The target is a Roseovarius protein annotated as containing an antitoxin Xre/MbcA/ParS-like toxin-binding domain, and the sequence used may cover only one domain. Its binding site combined helical surfaces with adjoining loops. The binder was a 125-residue nanobody, numbered sequentially rather than by an antibody scheme.

Target sequence: MQNELEYVALIKLIEHTYHNDAEAISRFLERPHVLLNGRSPRDVMDSGSTGANEVRILLERANAGIAI

Starting nanobody: QVQLVESGGGLVQTGGSLRLSCAASGRTSSIASTGWFRQAPGKEREFVSSIRLSDGSTFYANSVKGRFTISRDNAKNTVYLQMNSLKAEDTAVYYCAAALVPGVSLEGGEWVDYWGQGTQVTVSS

Predicted structure:
């Protein structure tokens, strides 16, 4: 239950960040990231109880200009 | 939802100049940064230059500083790369790149959301 709420909230954040651009969202989800240890955001957010939170933190830092 | 089309590539002698253009179309108001990468045969694609569209900040790879200048024309949704003092080592396919997320660096390539098709630059003596 808690993990599903975090997962849905993350989907909303991704949609907002990318202006609902489905093509860009798809590329983000599939692209390996060094800050995710070379895993894609999709693999991480689907990989366990903390995965959605890892991807959320990545995006929040990027939007704030501190993840790079 | 965004398309990037490069132009201006070609054959040029060492020491010469070329100007590349990257025209963006579609939902161009979503673009936060535009930049250039290049890939020589047998090598990995490497960052060349970028411009943040909100404030005009520019960034350059050390190998092109002082020779290349990135600029923009917001009215035409076009970004330019002026390449001067060209060397044989500049021979590559040049790709336009765009990122939609503000605040990210293009240098690593992992935040690039859209790529153009590429334009060939060949520098010969």
């Amino acid at each position: 239950m808690q993990n599903e709420l975090e997962y849905v909230a993350l989907i909303k954040l991704i949609e907002h960040t990318y202006h609902n651009d489905a093509e860009a969202i798809s590329r983000f989800l599939e692209r390996p990231h060094v800050l995710l240890n070379g895993r894609s955001p999709r693999d991480v957010m689907d990989s366990g109880s903390t995965g959605a939170n890892e991807v959320r933190i990545l995006l929040e830092r990027a939007n704030a200009g501190i993840a790079i | 939802q965004v398309q990037l089309v490069e132009s201006g590539g070609g054959l040029v002698q060492t020491g010469g100049s070329l100007r590349l253009s990257c025209a963006a179309s579609g939902r161009t108001s979503s673009i936060a940064s535009t930049g250039w990468f290049r890939q020589a045969p047998g090598k990995e694609r490497e960052f060349v230059s970028s411009i943040r569209l909100s404030d005009g900040s520019t960034f350059y790879a050390n190998s092109v500083k002082g020779r290349f200048t990135i600029s923009r024309d917001n009215a035409k949704n076009t970004v330019y790369l002026q390449m001067n003092s060209l060397k044989a080592e500049d021979t590559a396919v040049y790709y336009c790149a765009a990122a939609l997320v503000p605040g990210v660096s293009l240098e690593g390539g992992e935040w690039v959301d859209y790529w153009g098709q590429g334009t060939q630059v060949t520098v010969s003596s």

The target's helices contributed Thr17, Tyr18, Glu23, Ala24, Arg27, Phe28, Leu58, Leu59, Ala62 and Asn63, among others, and its loops included His19 to Asp21, Arg31 to Leu35, and Ile68. The starting nanobody engaged this surface mainly through its third complementarity-determining region (CDR3), with additional contacts from CDR1 and the N-terminus. Every structure and effect reported here was computed with a prediction model, and none was measured.

## Candidate 1

With L100F and Y114L in CDR3, predicted binding was weaker than for the starting design. Leu100 had packed against target Tyr18 and Asp21, while Tyr114 had hydrogen-bonded to target Asp21 and lain against Glu23 and Arg27. The candidate had no reliable pose. Extra bulk at 100 or the missing hydroxyl at 114 could have been responsible.

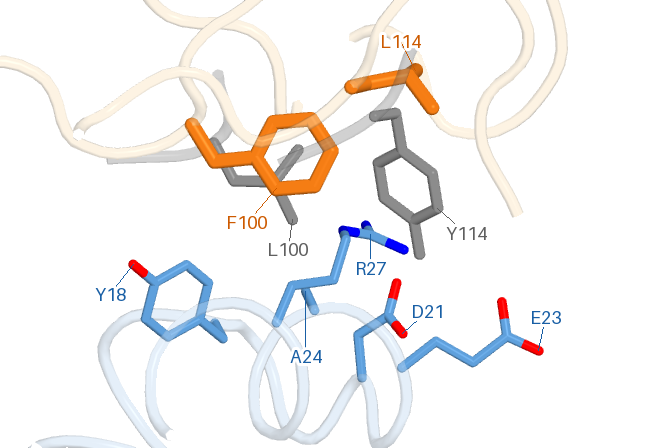
L100F and Y114L near target Tyr18, Asp21, Glu23, Ala24 and Arg27, with old side chains gray, new ones orange and target residues blue. Only one of the repeated predictions is pictured each time, with dashes for its possible hydrogen bonds; some don't hold up in repeat predictions, and the text doesn't count them.

## Candidate 2

G108L, also in CDR3, improved predicted binding. Gly108 had made no consistent contact, whereas leucine packed against Val34 and Leu35 in a target loop. Covering these hydrophobic side chains probably explained the gain. Elsewhere, binder Val101 reached target Asn63, Glu110 packed against target Val34, and Tyr114 gained a hydrogen bond to target Arg27. This became the best design so far.

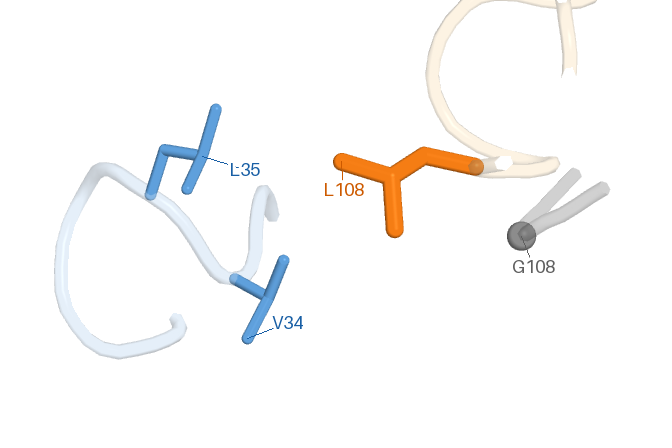
G108L beside target Val34 and Leu35.

## Candidate 3

The combination of L100I and Y114F scored far below the best design so far, and the model could not place it confidently. Phenylalanine retained the ring of Tyr114 but lacked the hydroxyl available for hydrogen bonding to target Asp21 and Arg27. Isoleucine moved the branch point of Leu100 toward the backbone, possibly spoiling its fit against target Tyr18. The two effects could not be separated.

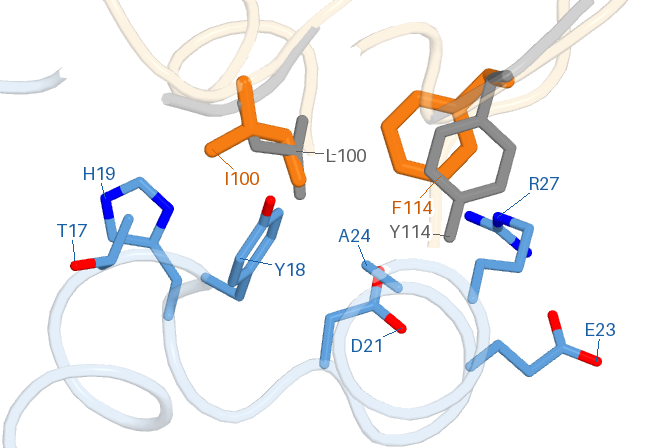
L100I and Y114F with target Thr17, Tyr18, His19, Asp21, Glu23, Ala24 and Arg27.

## Candidate 4

Predicted affinity fell with P102S in CDR3. Pro102 had packed against target Asn63, which serine only grazed. Binder Leu108 also lost target Leu35, and Gln1 shifted its contacts at target Asp21 and Glu23. Removing the rigid proline may have loosened the loop in this background, and Candidate 2 was retained.

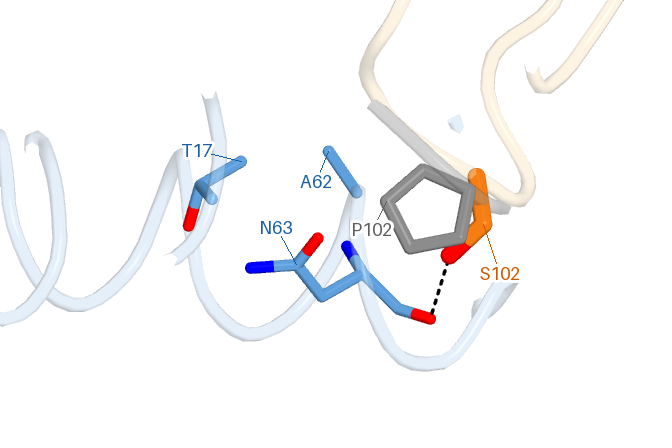
P102S near target Thr17, Ala62 and Asn63.

## Candidate 5

Together, W111L and D113I in CDR3 sharply reduced predicted binding. Trp111 had occupied a largely hydrophobic patch formed by target Phe28, His33, Leu58, Leu59 and Ala62. Asp113 had formed a salt bridge with target Arg31 and a backbone hydrogen bond to Arg27. No dependable pose emerged, plausibly because leucine covered less surface and isoleucine could not pair with a charge.

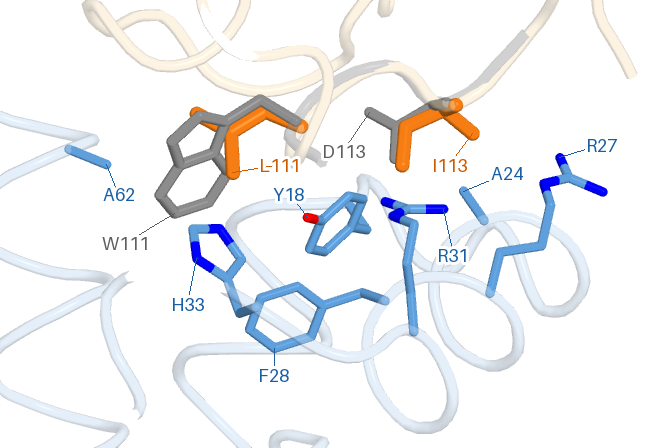
W111L and D113I laid onto the earlier pose, with target Tyr18, Ala24, Arg27, Phe28, Arg31, His33 and Ala62.

## Candidate 6

Predicted binding was much weaker with L100F and L108I, and the pose was uncertain. Leu100 had rested on target Tyr18 and Asp21, and Leu108 on target Val34 and Leu35. Both replacements remained hydrophobic, suggesting a problem of shape. Phenylalanine at 100 was shared with Candidate 1, although neither candidate isolated it.

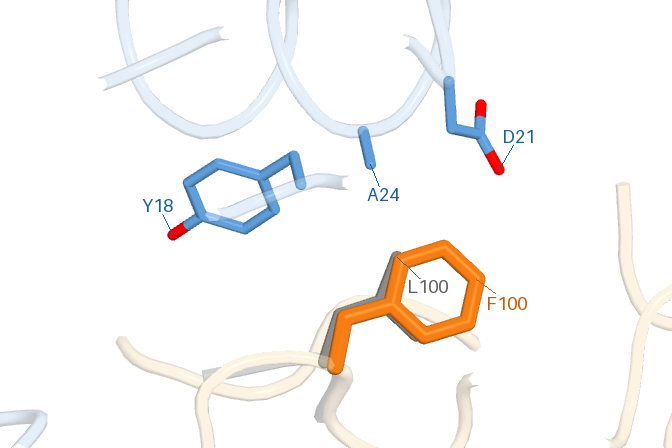
L100F beside target Tyr18, Asp21 and Ala24.

## Candidate 7

The CDR3 pair V112P and Y114G caused a large fall in predicted affinity. Val112 had hydrogen-bonded through its backbone to target Arg31, and proline both restricts the backbone and lacks an amide hydrogen. Glycine removed the side chain that had met target Asp21 and Arg27. Either change might explain why no convincing complex was obtained.

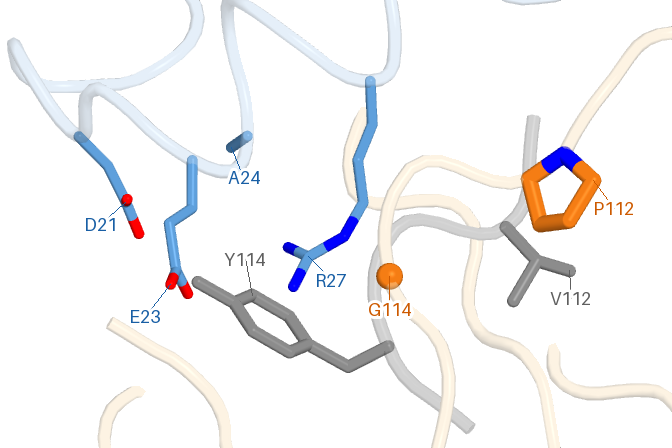
V112P and Y114G with target Asp21, Glu23, Ala24 and Arg27.

## Candidate 8

A candidate carrying V104L and W111Y in CDR3 scored well below the best design so far. Val104 and Trp111 had both packed against target Ala62, so one side chain grew and another shrank at the same patch. Tyrosine is aromatic but smaller and more polar than tryptophan, and may have suited target Leu58 and Leu59 poorly. Without a reliable pose, this remained conjecture.

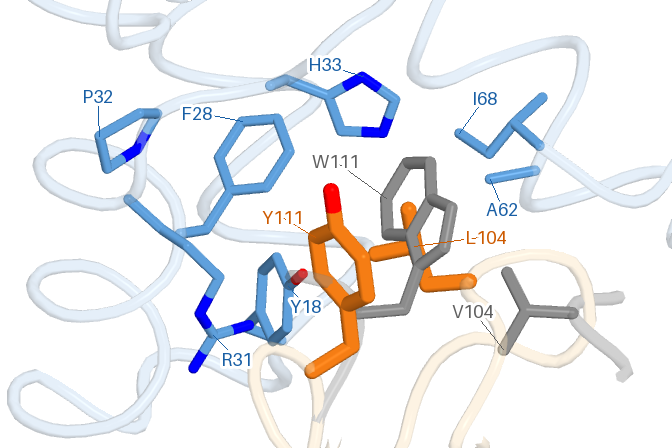
V104L and W111Y with target Tyr18, Phe28, Arg31, Pro32, His33, Ala62 and Ile68.

## Candidate 9

S30R in CDR1, paired with E110G in CDR3, greatly reduced predicted binding and left the pose unresolved. Ser30 had touched target His19, where arginine might have been too large. Glu110 had hydrogen-bonded to target Arg31 and the Val34 backbone while packing against His33 and Val34. Glycine would remove those side-chain interactions and add flexibility.

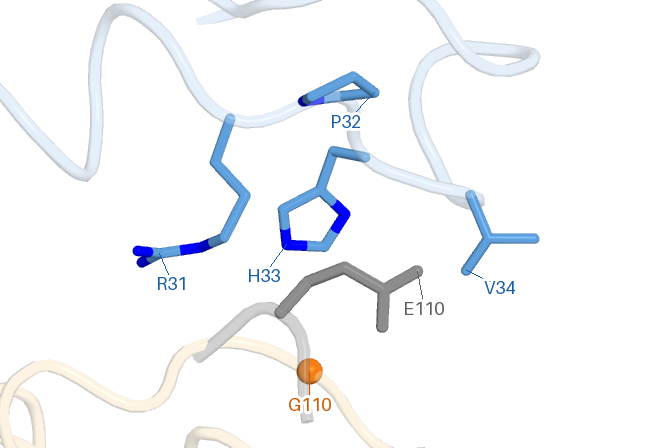
E110G laid onto the earlier pose, with target Arg31, Pro32, His33 and Val34.

## Candidate 10

For P102S with L108P, predicted binding was far weaker. Pro102 had contacted target Asn63, and Leu108 had covered target Val34 and Leu35. The model gave no trustworthy placement. Because P102S alone had cost less, proline at 108 probably added to the loss by shortening the side chain or distorting the loop.

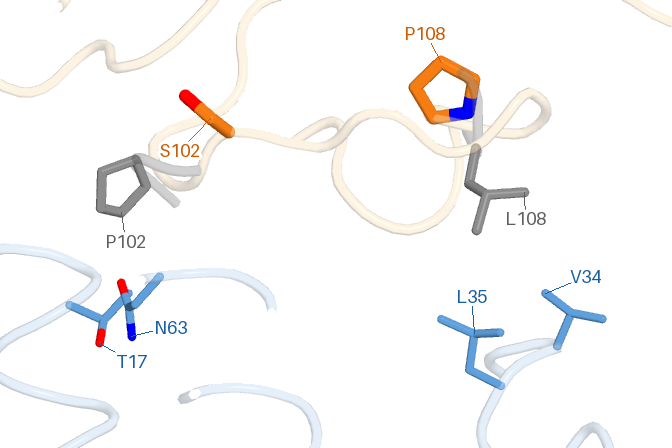
P102S and L108P laid onto the earlier pose, with target Thr17, Val34, Leu35 and Asn63.

## Candidate 11

When P102S was combined with E110S, predicted affinity rose. Ser110 preserved the hydrogen bonds to target Arg31 and the Val34 backbone and still packed against His33, although packing on Val34 disappeared. Ser102 made no persistent contact. Binder Trp111 gained a backbone hydrogen bond to target Arg31, while Val101 lost target Ala62 and Asn63, and Tyr114 exchanged its hydrogen bond to target Arg27 for packing on Glu23 and Ala24.

Comparison with Candidate 4 pointed to E110S as the favorable change, at least alongside Ser102. A short polar side chain may have let the loop sit more comfortably against the target. Both substitutions were carried forward.

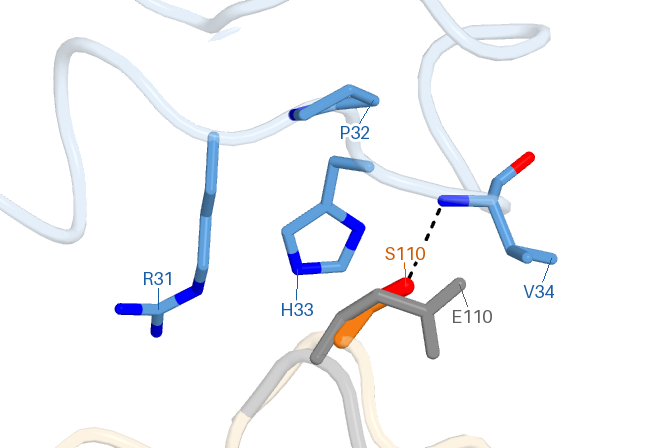
E110S beside target Arg31, Pro32, His33 and Val34.

## Candidate 12

W111H and Y114E lowered predicted affinity steeply, with no well-defined pose. Histidine offered a smaller, more polar ring to target His33, Leu58, Leu59 and Ala62, which Trp111 had covered. Glutamate replaced the tyrosine next to target Asp21 and Glu23, where a negative charge would probably be repelled.

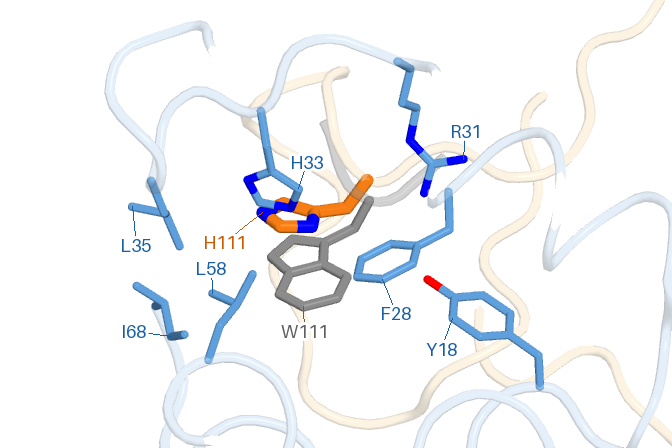
W111H laid onto the earlier pose, with target Tyr18, Phe28, Arg31, His33, Leu35, Leu58 and Ile68.

## Candidate 13

With S105T and G109E in CDR3, predicted binding was much stronger. Thr105, like the serine before it, only brushed target Ile68. Gly109 had lacked a stable contact, and glutamate scarcely reached target Arg31. Elsewhere, binder Ser102 gained a hydrogen bond to target Asn63 and Leu108 reached target Ile68, while Val101, Trp111 and Tyr114 lost some interactions.

The direct contacts did not explain so large a gain. A better-organized loop or attraction toward target Arg31 may have contributed, but neither substitution was tested alone. This became the best design so far.

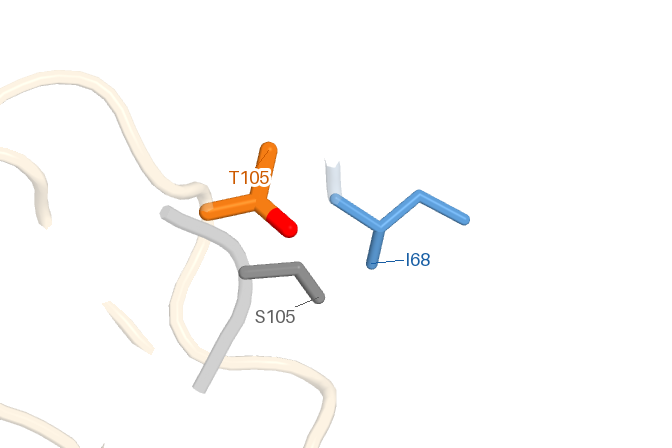
S105T beside target Ile68.

## Candidate 14

On its own, L100R greatly weakened predicted binding. Leucine had packed against target Tyr18 and Asp21, and arginine yielded no credible pose despite the nearby acidic side chain. Together with the phenylalanine and isoleucine candidates, this suggested a snug site that favored the shape and hydrophobicity of leucine.

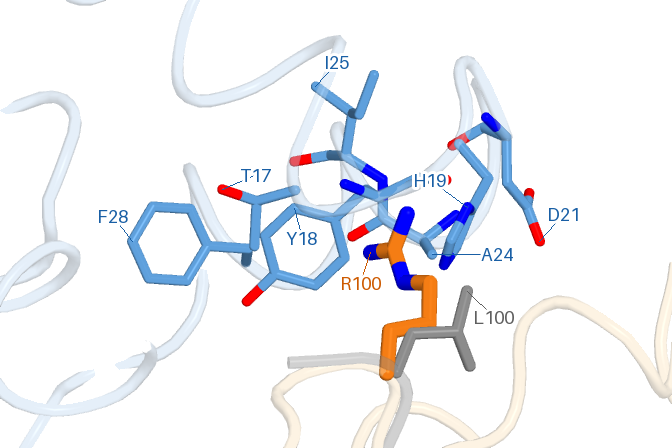
L100R laid onto the earlier pose, with target Thr17, Tyr18, His19, Asp21, Ala24, Ile25 and Phe28.

## Candidate 15

L108I left predicted binding essentially unchanged. Isoleucine packed against target Val34, Leu35 and Ile68 as leucine had, suggesting that this patch accepted either branched shape. This also made L100F the likelier cause of the loss in Candidate 6, although the backgrounds differed. Leu108 was retained.

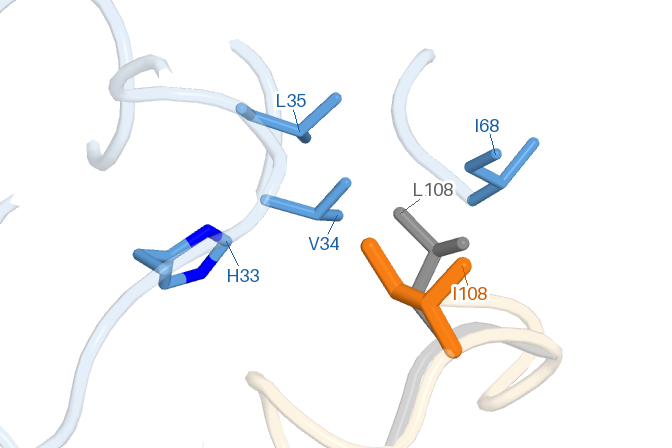
L108I with target His33, Val34, Leu35 and Ile68.

## Candidate 16

The pairing of E109V and Y114D scored far below the best design so far and could not be positioned reliably. Valine removed a negative charge that had only marginally contacted target Arg31. Aspartate introduced one where Tyr114 had hydrogen-bonded to target Asp21 and packed against Glu23 and Arg27. Repulsion there was plausible, but the effect of Y114D was not isolated.

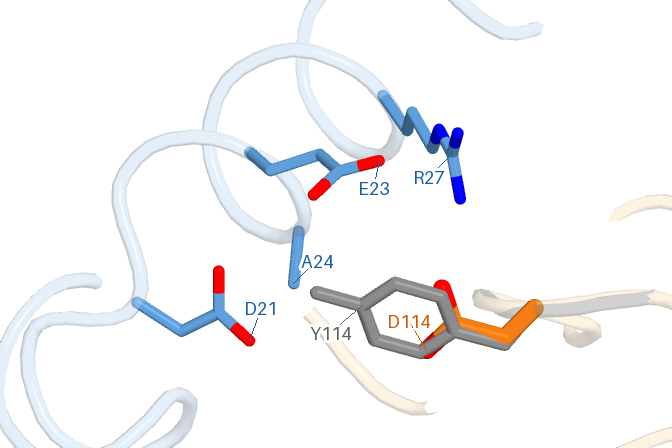
Y114D laid onto the earlier pose, with target Asp21, Glu23, Ala24 and Arg27.

## Final design and target preferences

Candidate 13 was the best overall, carrying P102S, S105T, G108L, G109E and E110S, all in CDR3. Its interface was modelled with confidence, and its predicted binding was much stronger than that of the starting design.

Final nanobody: QVQLVESGGGLVQTGGSLRLSCAASGRTSSIASTGWFRQAPGKEREFVSSIRLSDGSTFYANSVKGRFTISRDNAKNTVYLQMNSLKAEDTAVYYCAAALVSGVTLELESWVDYWGQGTQVTVSS

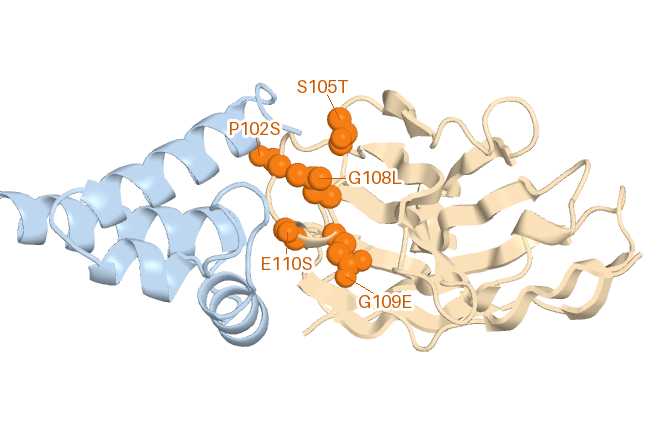
The final complex, with the target pale blue, the binder pale orange and side chains that differ from the start shown as orange spheres.

The predictions favored a CDR3 with hydrophobic side chains at three patches: Leu100 against target Tyr18, Trp111 against target His33, Leu58 and Ala62, and leucine or isoleucine at 108 against target Val34, Leu35 and Ile68. Polar contacts completed the interface. Binder Asp113 paired with target Arg31, which also hydrogen-bonded to the backbone at 110 and 112, and Tyr114 hydrogen-bonded to target Asp21. Serine was favored at 110 alongside Ser102, and Thr105 with Glu109 as a pair.

The predictions argued against arginine at 100, and against P102S without E110S. Evidence from paired substitutions alone also discouraged phenylalanine or isoleucine at 100, proline at 108 or 112, glycine at 110, smaller residues at 111, loss of the charge at 113, and any tested replacement of Tyr114. The gains in predicted binding came from changes between positions 102 and 110, with Leu100 and the stretch from Trp111 to Tyr114 left intact.